# Mutating a nanobody against a large polyvalent protein associated domain

A leucine in one of the target's helices stood out at this site: the starting nanobody both leaned on its side chain and hydrogen-bonded to its backbone. The target was a large polyvalent protein associated domain-containing protein, possibly just one domain of it.

Target sequence: MKYDARACHFNMDTGCVELRLRDGRKISIDCTGVEDALNVTMAQQTELDYLIYNDPLGYADLILNGDLEEYLKNVAGSHGLED

Starting nanobody: QVQLVESGGGLVQAGGSLRLSCAASGRTFSIDAMGWYRQAPGKQRELVAAINSRGGKIYGDFVKGRFTISRGNAKNTVYLQMNSLSVEDTAVYYCAASVNTSSISPFLYPDAIDYWGQGTQVTVSS

Modelled complex:
Amino acid sequence: MKYDARACHFNMDTGCVELRLRDGRKISIDCTGVEDALNVTMAQQTELDYLIYNDPLGYADLILNGDLEEYLKNVAGSHGLED
Amino acid sequence: QVQLVESGGGLVQAGGSLRLSCAASGRTFSIDAMGWYRQAPGKQRELVAAINSRGGKIYGDFVKGRFTISRGNAKNTVYLQMNSLSVEDTAVYYCAASVNTSSISPFLYPDAIDYWGQGTQVTVSS
Repeated sequence: MKYDARACHFNMDTGCVELRLRDGRKISIDCTGVEDALNVTMAQQTELDYLIYNDPLGYADLILNGDLEEYLKNVAGSHGLED
Repeated sequence: QVQLVESGGGLVQAGGSLRLSCAASGRTFSIDAMGWYRQAPGKQRELVAAINSRGGKIYGDFVKGRFTISRGNAKNTVYLQMNSLSVEDTAVYYCAASVNTSSISPFLYPDAIDYWGQGTQVTVSS
């Protein structure tokens, strides 16, 4: 199922990515639950922090689609080796 | 087929707490996401919370940190811990489930939900 977002930002006070949908609803996405469940490494946590800060909509999309674990494997495996 | 059975609803005073439970049963399916909707009289159904099999959690804006969704060990049970309840939380709370998808995004739209429970009444008195 696809969703229609108008805005997305990280709220440092709540630790959540806040997603505003086209219909005006606001949804909070919990960042910490997934990090704990996936038992992320320090390098993976750094990549997540980068994504949350610089592309919170991309982060929300990964969580909503269930793709975060696969994303982290791909980034961690290729990120520092790209020449 | 999946059957959803809610429990834990009831009457509570403002400022109090309740814990809702929902158990899924029936034929063996991969239940990828479970969650809660609510509907108060005269209002539209609204998302309360949802959780996928990977620990991803989403909440409706009105929750404001007061509610926590969690999933049981067998992943066929979902809980909603509701704290700091107010009269505005009075509603029928419906358990919902999505199957055969890794996505939690169906929970953004009630028409995309595969299975619904019968609902449990939560009433908050002042």

Residues were numbered sequentially along each chain, without an antibody scheme. The binder's CDR3 loop covered that leucine, Leu64, and the target's N terminus, while CDR2 and the adjoining framework paired with the target's strand backbone at Lys26, Ser28 and Asp30. All structures and shifts in binding came from computation, not experiment. Each step mutated the parent, the best binder so far.

## 1. Ser103 to Gln

Changing Ser103 to Gln in CDR3 gave a predicted gain. Both residues rested against target Asn65, but glutamine hydrogen-bonded to the backbone of target Met1 instead of Leu64. Its longer reach may have helped bridge the helix and the N terminus. The variant became the parent.

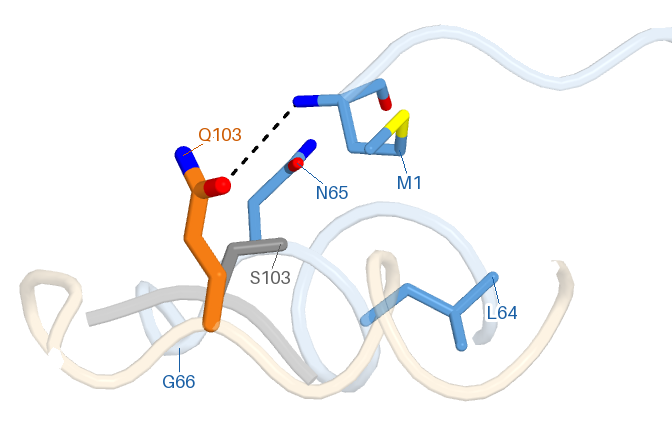
Ser103 to Gln, with the old side chain gray, the new one orange, and target Met1, Leu64, Asn65 and Gly66 blue. Each close-up shows one of several predicted models, with close polar atoms joined by dashes; some don't hold up in repeat predictions, and the text doesn't count them.

## 2. Gly56 to Phe, Ser105 to Ile

With Gly56 to Phe in CDR2 and Ser105 to Ile in CDR3, predicted binding was improved. Where glycine had only grazed the target, the ring lay against Val34, Ala37, Leu38, Ile63 and Leu68. Ile105 kept serine's contacts with target Met1 and Leu64 and added Tyr3 and Asn65. Either mutation could have helped by burying nonpolar surface, and both were carried forward.

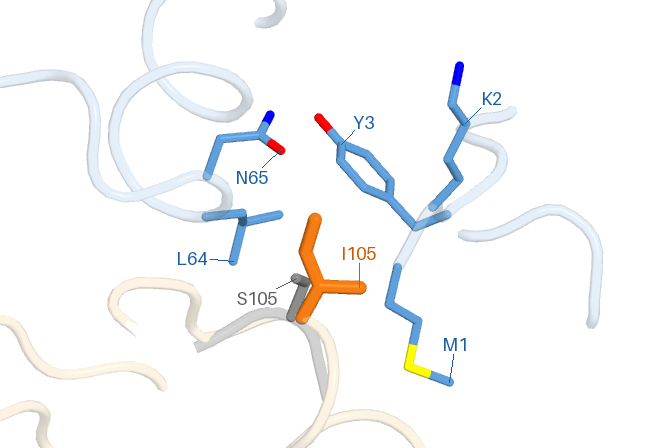
Ser105 to Ile beside target Met1, Tyr3, Leu64 and Asn65.

## 3. Leu108 to Ala

Leu108 to Ala in CDR3 caused a large predicted loss and was dropped. Alanine retained the backbone hydrogen bond to target Arg25 and the contact with Ile27, but probably filled the space less well. Elsewhere, binder Phe56 lost target Leu68, and binder Gln103 switched hydrogen-bond partners.

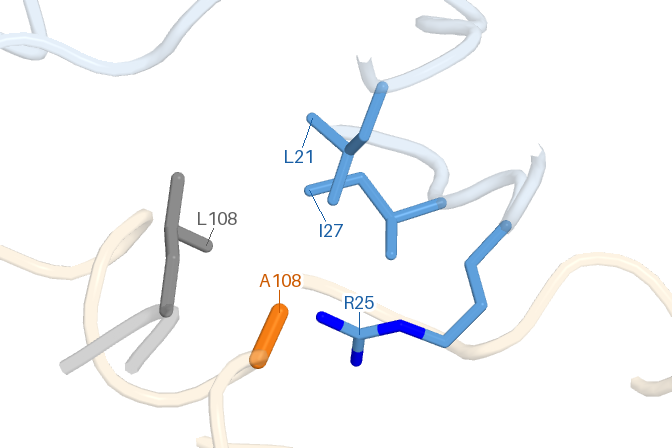
Leu108 to Ala beside target Leu21, Arg25 and Ile27.

## 4. Arg54 to Leu, Gly55 to Gln

The CDR2 pair Arg54 to Leu and Gly55 to Gln was inferior by the score, so the parent stayed. Leucine gave up arginine's salt bridge to target Glu69, and Gln55 merely brushed target Ala37. The missing charge pair was a plausible cause, though it was not isolated.

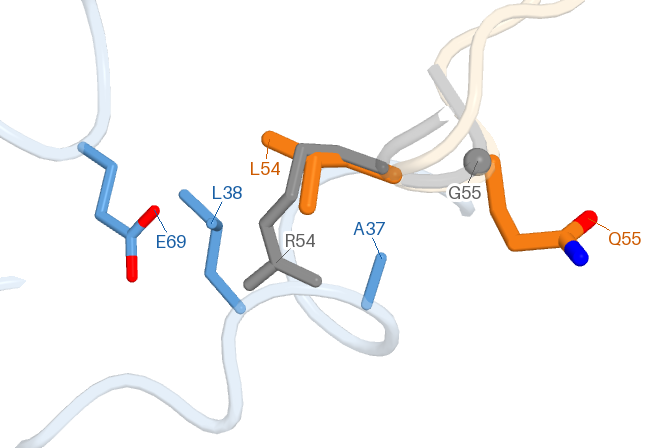
Arg54 to Leu and Gly55 to Gln near target Ala37, Leu38 and Glu69.

## 5. Lys57 to Ala, Gln103 to Ser

Lys57 to Ala in CDR2, with Gln103 to Ser, left predicted binding about unchanged. Position 57 bonded to target Asp30 through its backbone, as alanine also could. Ser103 returned to the backbone of target Leu64, and binder Ser102 regained a bond to that of target Asn65, perhaps offsetting glutamine's lost bonds. Neither mutation was kept.

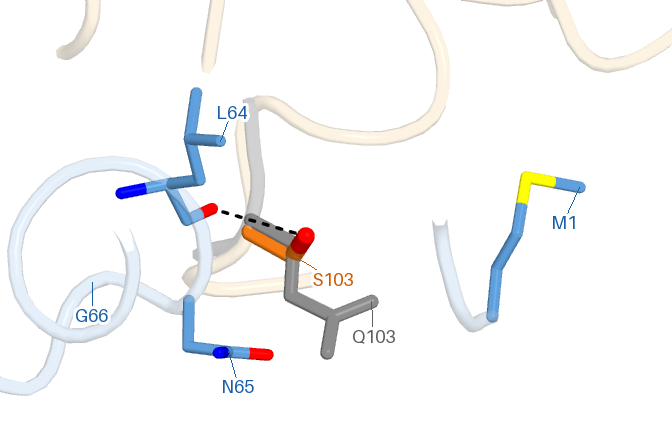
Gln103 to Ser near target Met1, Leu64 and Asn65.

## 6. Ile58 to Val, Tyr109 to Arg

Combining Ile58 to Val in CDR2 with Tyr109 to Arg in CDR3 reduced predicted binding, and the parent stood. Valine still met target Ile29, whereas arginine lost tyrosine's hold on target Met1 and found no lasting partner. Binder Gln103 also lost its hydrogen bonds to the target. The contacts pointed tentatively to position 109.

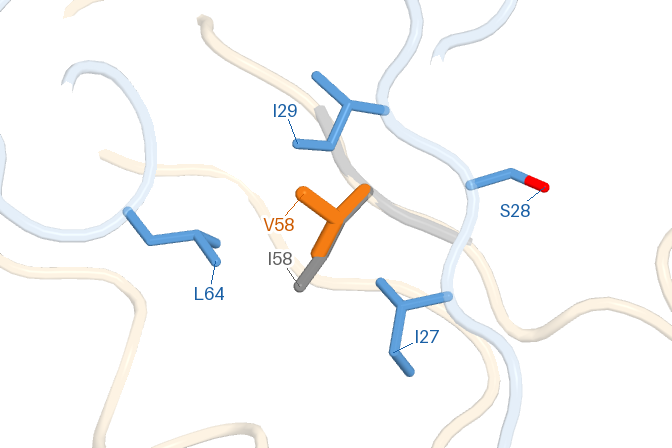
Ile58 to Val beside target Ile27, Ile29 and Leu64.

## 7. Phe56 to Val, Ser102 to Ala

Phe56 to Val, with Ser102 to Ala in CDR3, was far inferior by the score and was discarded. Of the target's hydrophobic patch under the ring, valine reached only Ile63. Position 102 made little contact either way, so the uncovered patch was the likelier cause.

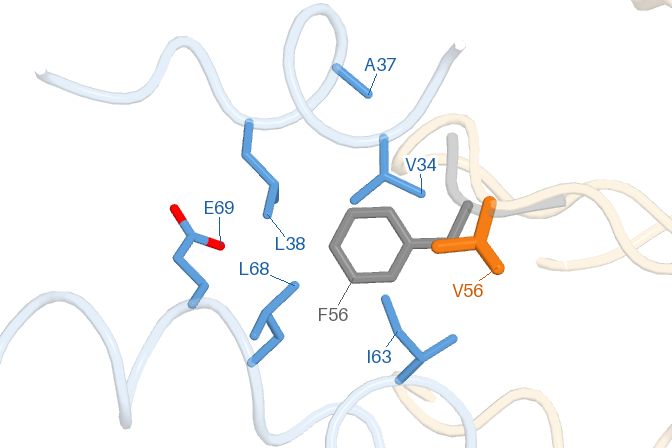
Phe56 to Val among target Val34, Ala37, Leu38, Ile63 and Leu68.

## 8. Leu108 to Pro, Tyr109 to Asn

Leu108 to Pro and Tyr109 to Asn brought a large predicted loss and were not kept. The parent's residues had engaged target Arg25, Ile27 and Met1, but the variant could not be placed reliably, leaving no contacts to compare. Proline restricts the backbone and lacks an amide hydrogen, so it may have distorted the loop.

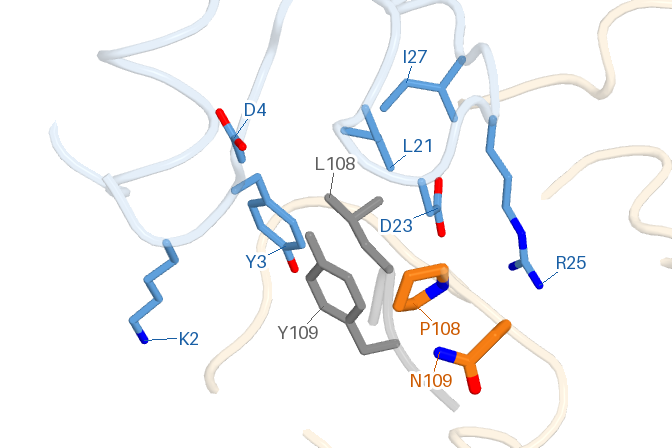
Leu108 to Pro and Tyr109 to Asn with target Tyr3, Leu21, Arg25 and Ile27.

## 9. Ile58 to His, Ile104 to Trp

After Ile58 to His and, in CDR3, Ile104 to Trp, predicted binding was sharply reduced. The isoleucines had sat against target Ile29 and Leu64, respectively. The variant's binding geometry was uncertain, so histidine's polarity and tryptophan's bulk were only possible explanations. The parent was retained.

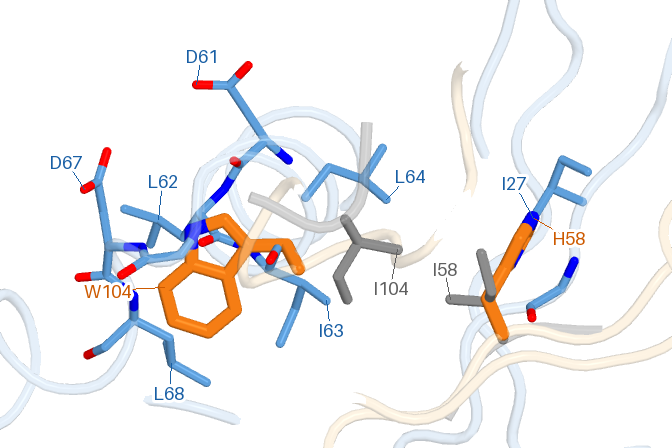
Ile104 to Trp and Ile58 to His, overlaid on the parent's pose, near target Ile27, Ile63 and Leu64.

## 10. Ala112 to Tyr

Ala112 to Tyr in CDR3 was roughly level with the parent by the score and was not adopted. Both side chains touched target Met1, and the larger ring found no new partner.

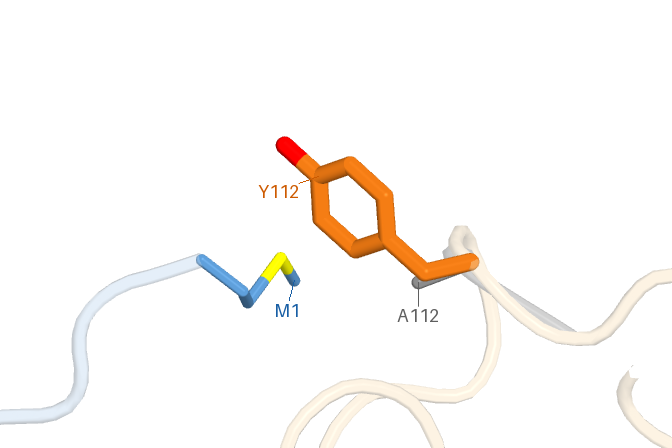
Ala112 to Tyr beside target Met1.

## 11. Ile58 to Leu, Ser102 to Arg

The variant with Ile58 to Leu and Ser102 to Arg was superior by the score and became the parent. Leucine, branching farther from the backbone, reached target Ile27 as well as Ile29. Arginine formed a salt bridge with target Asp67, where serine had only skimmed Asn65 and Gly66. Binder Leu108 also gained contact with target Leu64. Shape, charge or both could have contributed.

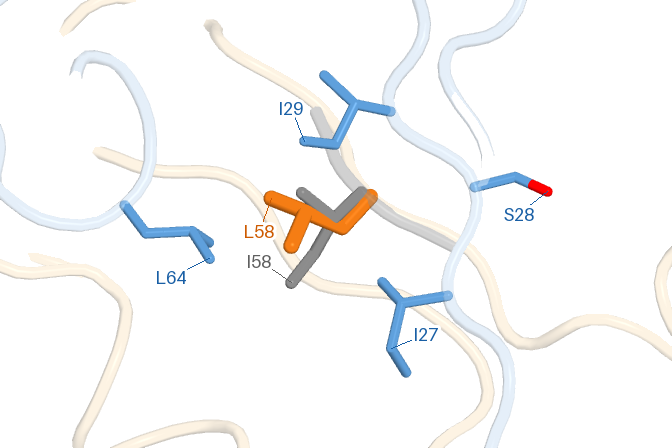
Ile58 to Leu beside target Ile27, Ile29 and Leu64.

## 12. Gln103 to Ser, Ile105 to Arg

Gln103 to Ser with Ile105 to Arg gave a predicted loss and was set aside. Arg105 formed salt bridges with the target's Asp4 and Asp61 and hydrogen bonds with its Tyr3 and Asn65. However, binder positions 103, 105, 106 and 109 all lost contacts with target Met1. The new polar bonds apparently did not repay the lost packing and the cost of stripping water from charged groups.

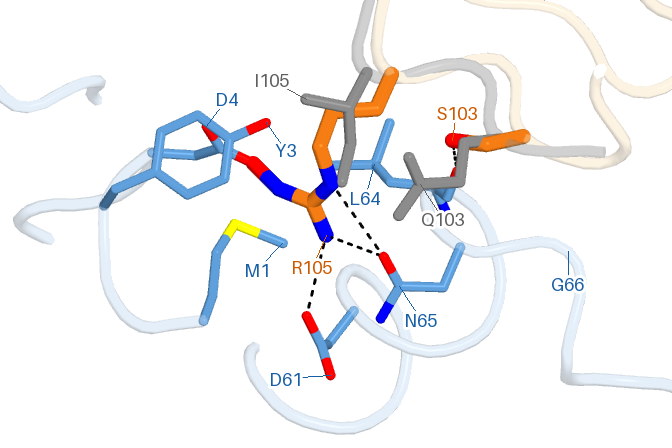
Ile105 to Arg and Gln103 to Ser among target Met1, Tyr3, Asp4, Asp61 and Asn65.

## 13. Leu58 to Phe, Tyr109 to Pro

Leu58 to Phe and Tyr109 to Pro reduced predicted binding, leaving the parent in place. Phe58 kept target Ile29 but lost Ile27, and proline gave up tyrosine's packing against target Met1 and Tyr3. The salt bridge from binder Arg102 also disappeared, suggesting a wider shift that could not be assigned to either mutation.

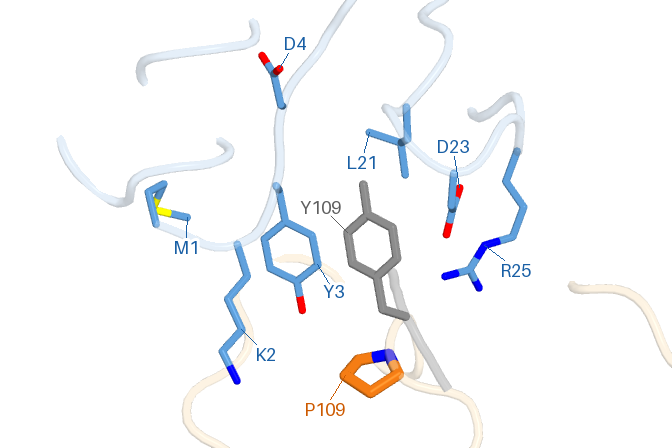
Tyr109 to Pro near target Met1, Tyr3 and Arg25.

## 14. Lys57 to Ala

Lys57 to Ala alone left predicted binding essentially unchanged and was not kept. The backbone bond to target Asp30 survived again, so the side chain seemed dispensable. This also suggested that Gln103 to Ser had been nearly neutral in step 5.

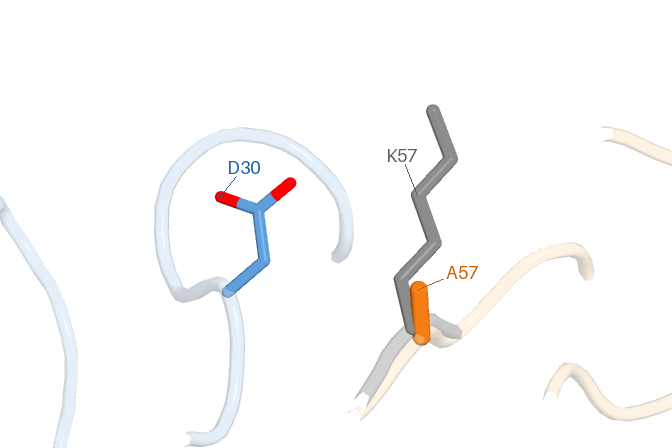
Lys57 to Ala beside target Asp30.

## 15. Gly55 to Ile

Gly55 to Ile was inferior by the score and was dropped. Isoleucine settled against target Val34 and Ala37, where glycine had made little contact, but binder Phe56 lost Ala37 and some CDR3 packing loosened. A side chain here may have crowded the ring or strained a turn suited to glycine.

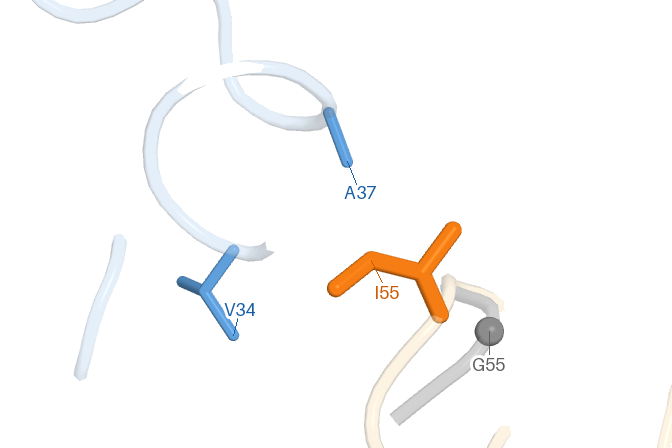
Gly55 to Ile beside target Val34 and Ala37.

## 16. Arg54 to Lys

Arg54 to Lys produced no clear predicted gain or loss, and arginine stayed. Lysine preserved both the packing and the salt bridge with target Glu69, suggesting that either positive side chain could serve.

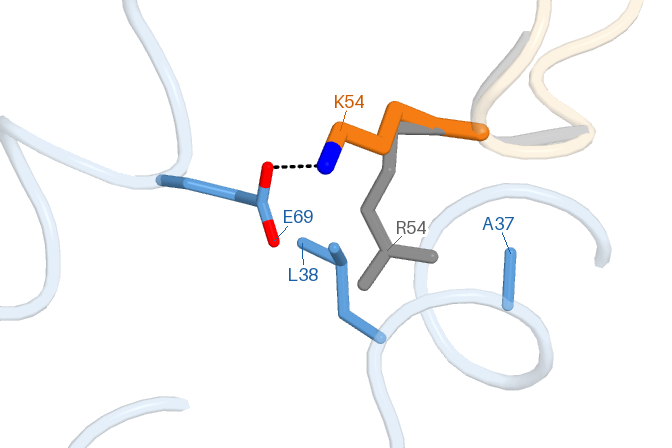
Arg54 to Lys near target Ala37, Leu38 and Glu69.

## 17. Tyr109 to Arg

On its own, Tyr109 to Arg greatly reduced predicted binding and was rejected. Tyrosine had lain against target Met1 and Tyr3, while arginine hardly reached Met1 and Lys2. A flexible, charged chain seemed a poor substitute for the ring, which supported the reading of step 6, although the parent differed.

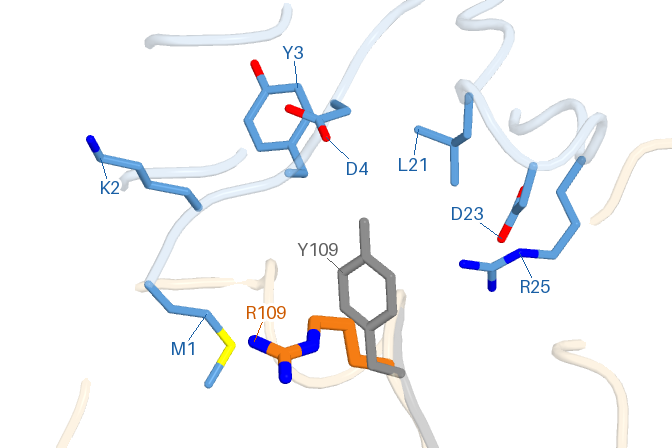
Tyr109 to Arg near target Met1, Lys2 and Tyr3.

## The resulting design and what the target favored

The best design came from step 11. It carried Gly56 to Phe, Ile58 to Leu, Ser102 to Arg, Ser103 to Gln and Ser105 to Ile, for a large predicted gain over the start.

Final nanobody: QVQLVESGGGLVQAGGSLRLSCAASGRTFSIDAMGWYRQAPGKQRELVAAINSRGFKLYGDFVKGRFTISRGNAKNTVYLQMNSLSVEDTAVYYCAASVNTRQIIPFLYPDAIDYWGQGTQVTVSS

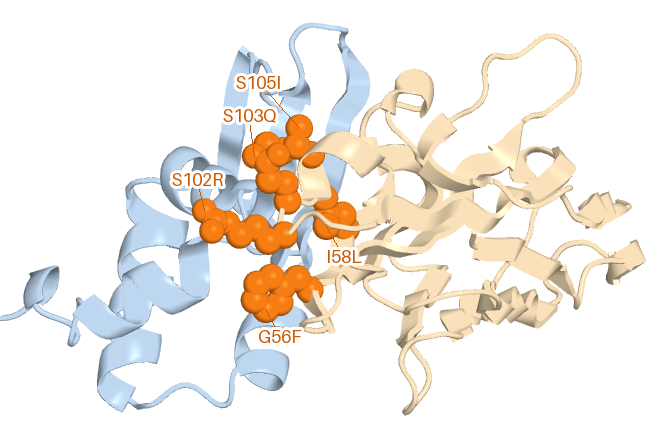
The whole final complex, with the target pale blue, the binder pale orange and side chains that differ from the start as orange spheres.

The predictions favored hydrophobic packing built around backbone hydrogen bonds to the target's strand and Leu64. In CDR2, that meant a large aromatic residue at 56 over the target's helical patch and an aliphatic one at 58 against target Ile27 and Ile29. In CDR3, it meant isoleucines at 104 and 105 around target Leu64, leucine at 108, and tyrosine at 109 against target Met1 and Tyr3. Single mutations supported 108 and 109 directly, while the other four rested on paired changes.

The favored design also had positive residues at 54 and 102, facing target Glu69 and Asp67. Glutamine at 103 helped early but seemed less important later, and 57 and 112 tolerated the replacements tried. The predictions disfavored adding bulk at 55, shrinking 108 and removing the ring at 109, along with combinations that shrank 56, removed the charge at 54, or put tryptophan at 104, arginine at 105 or proline at 108 or 109.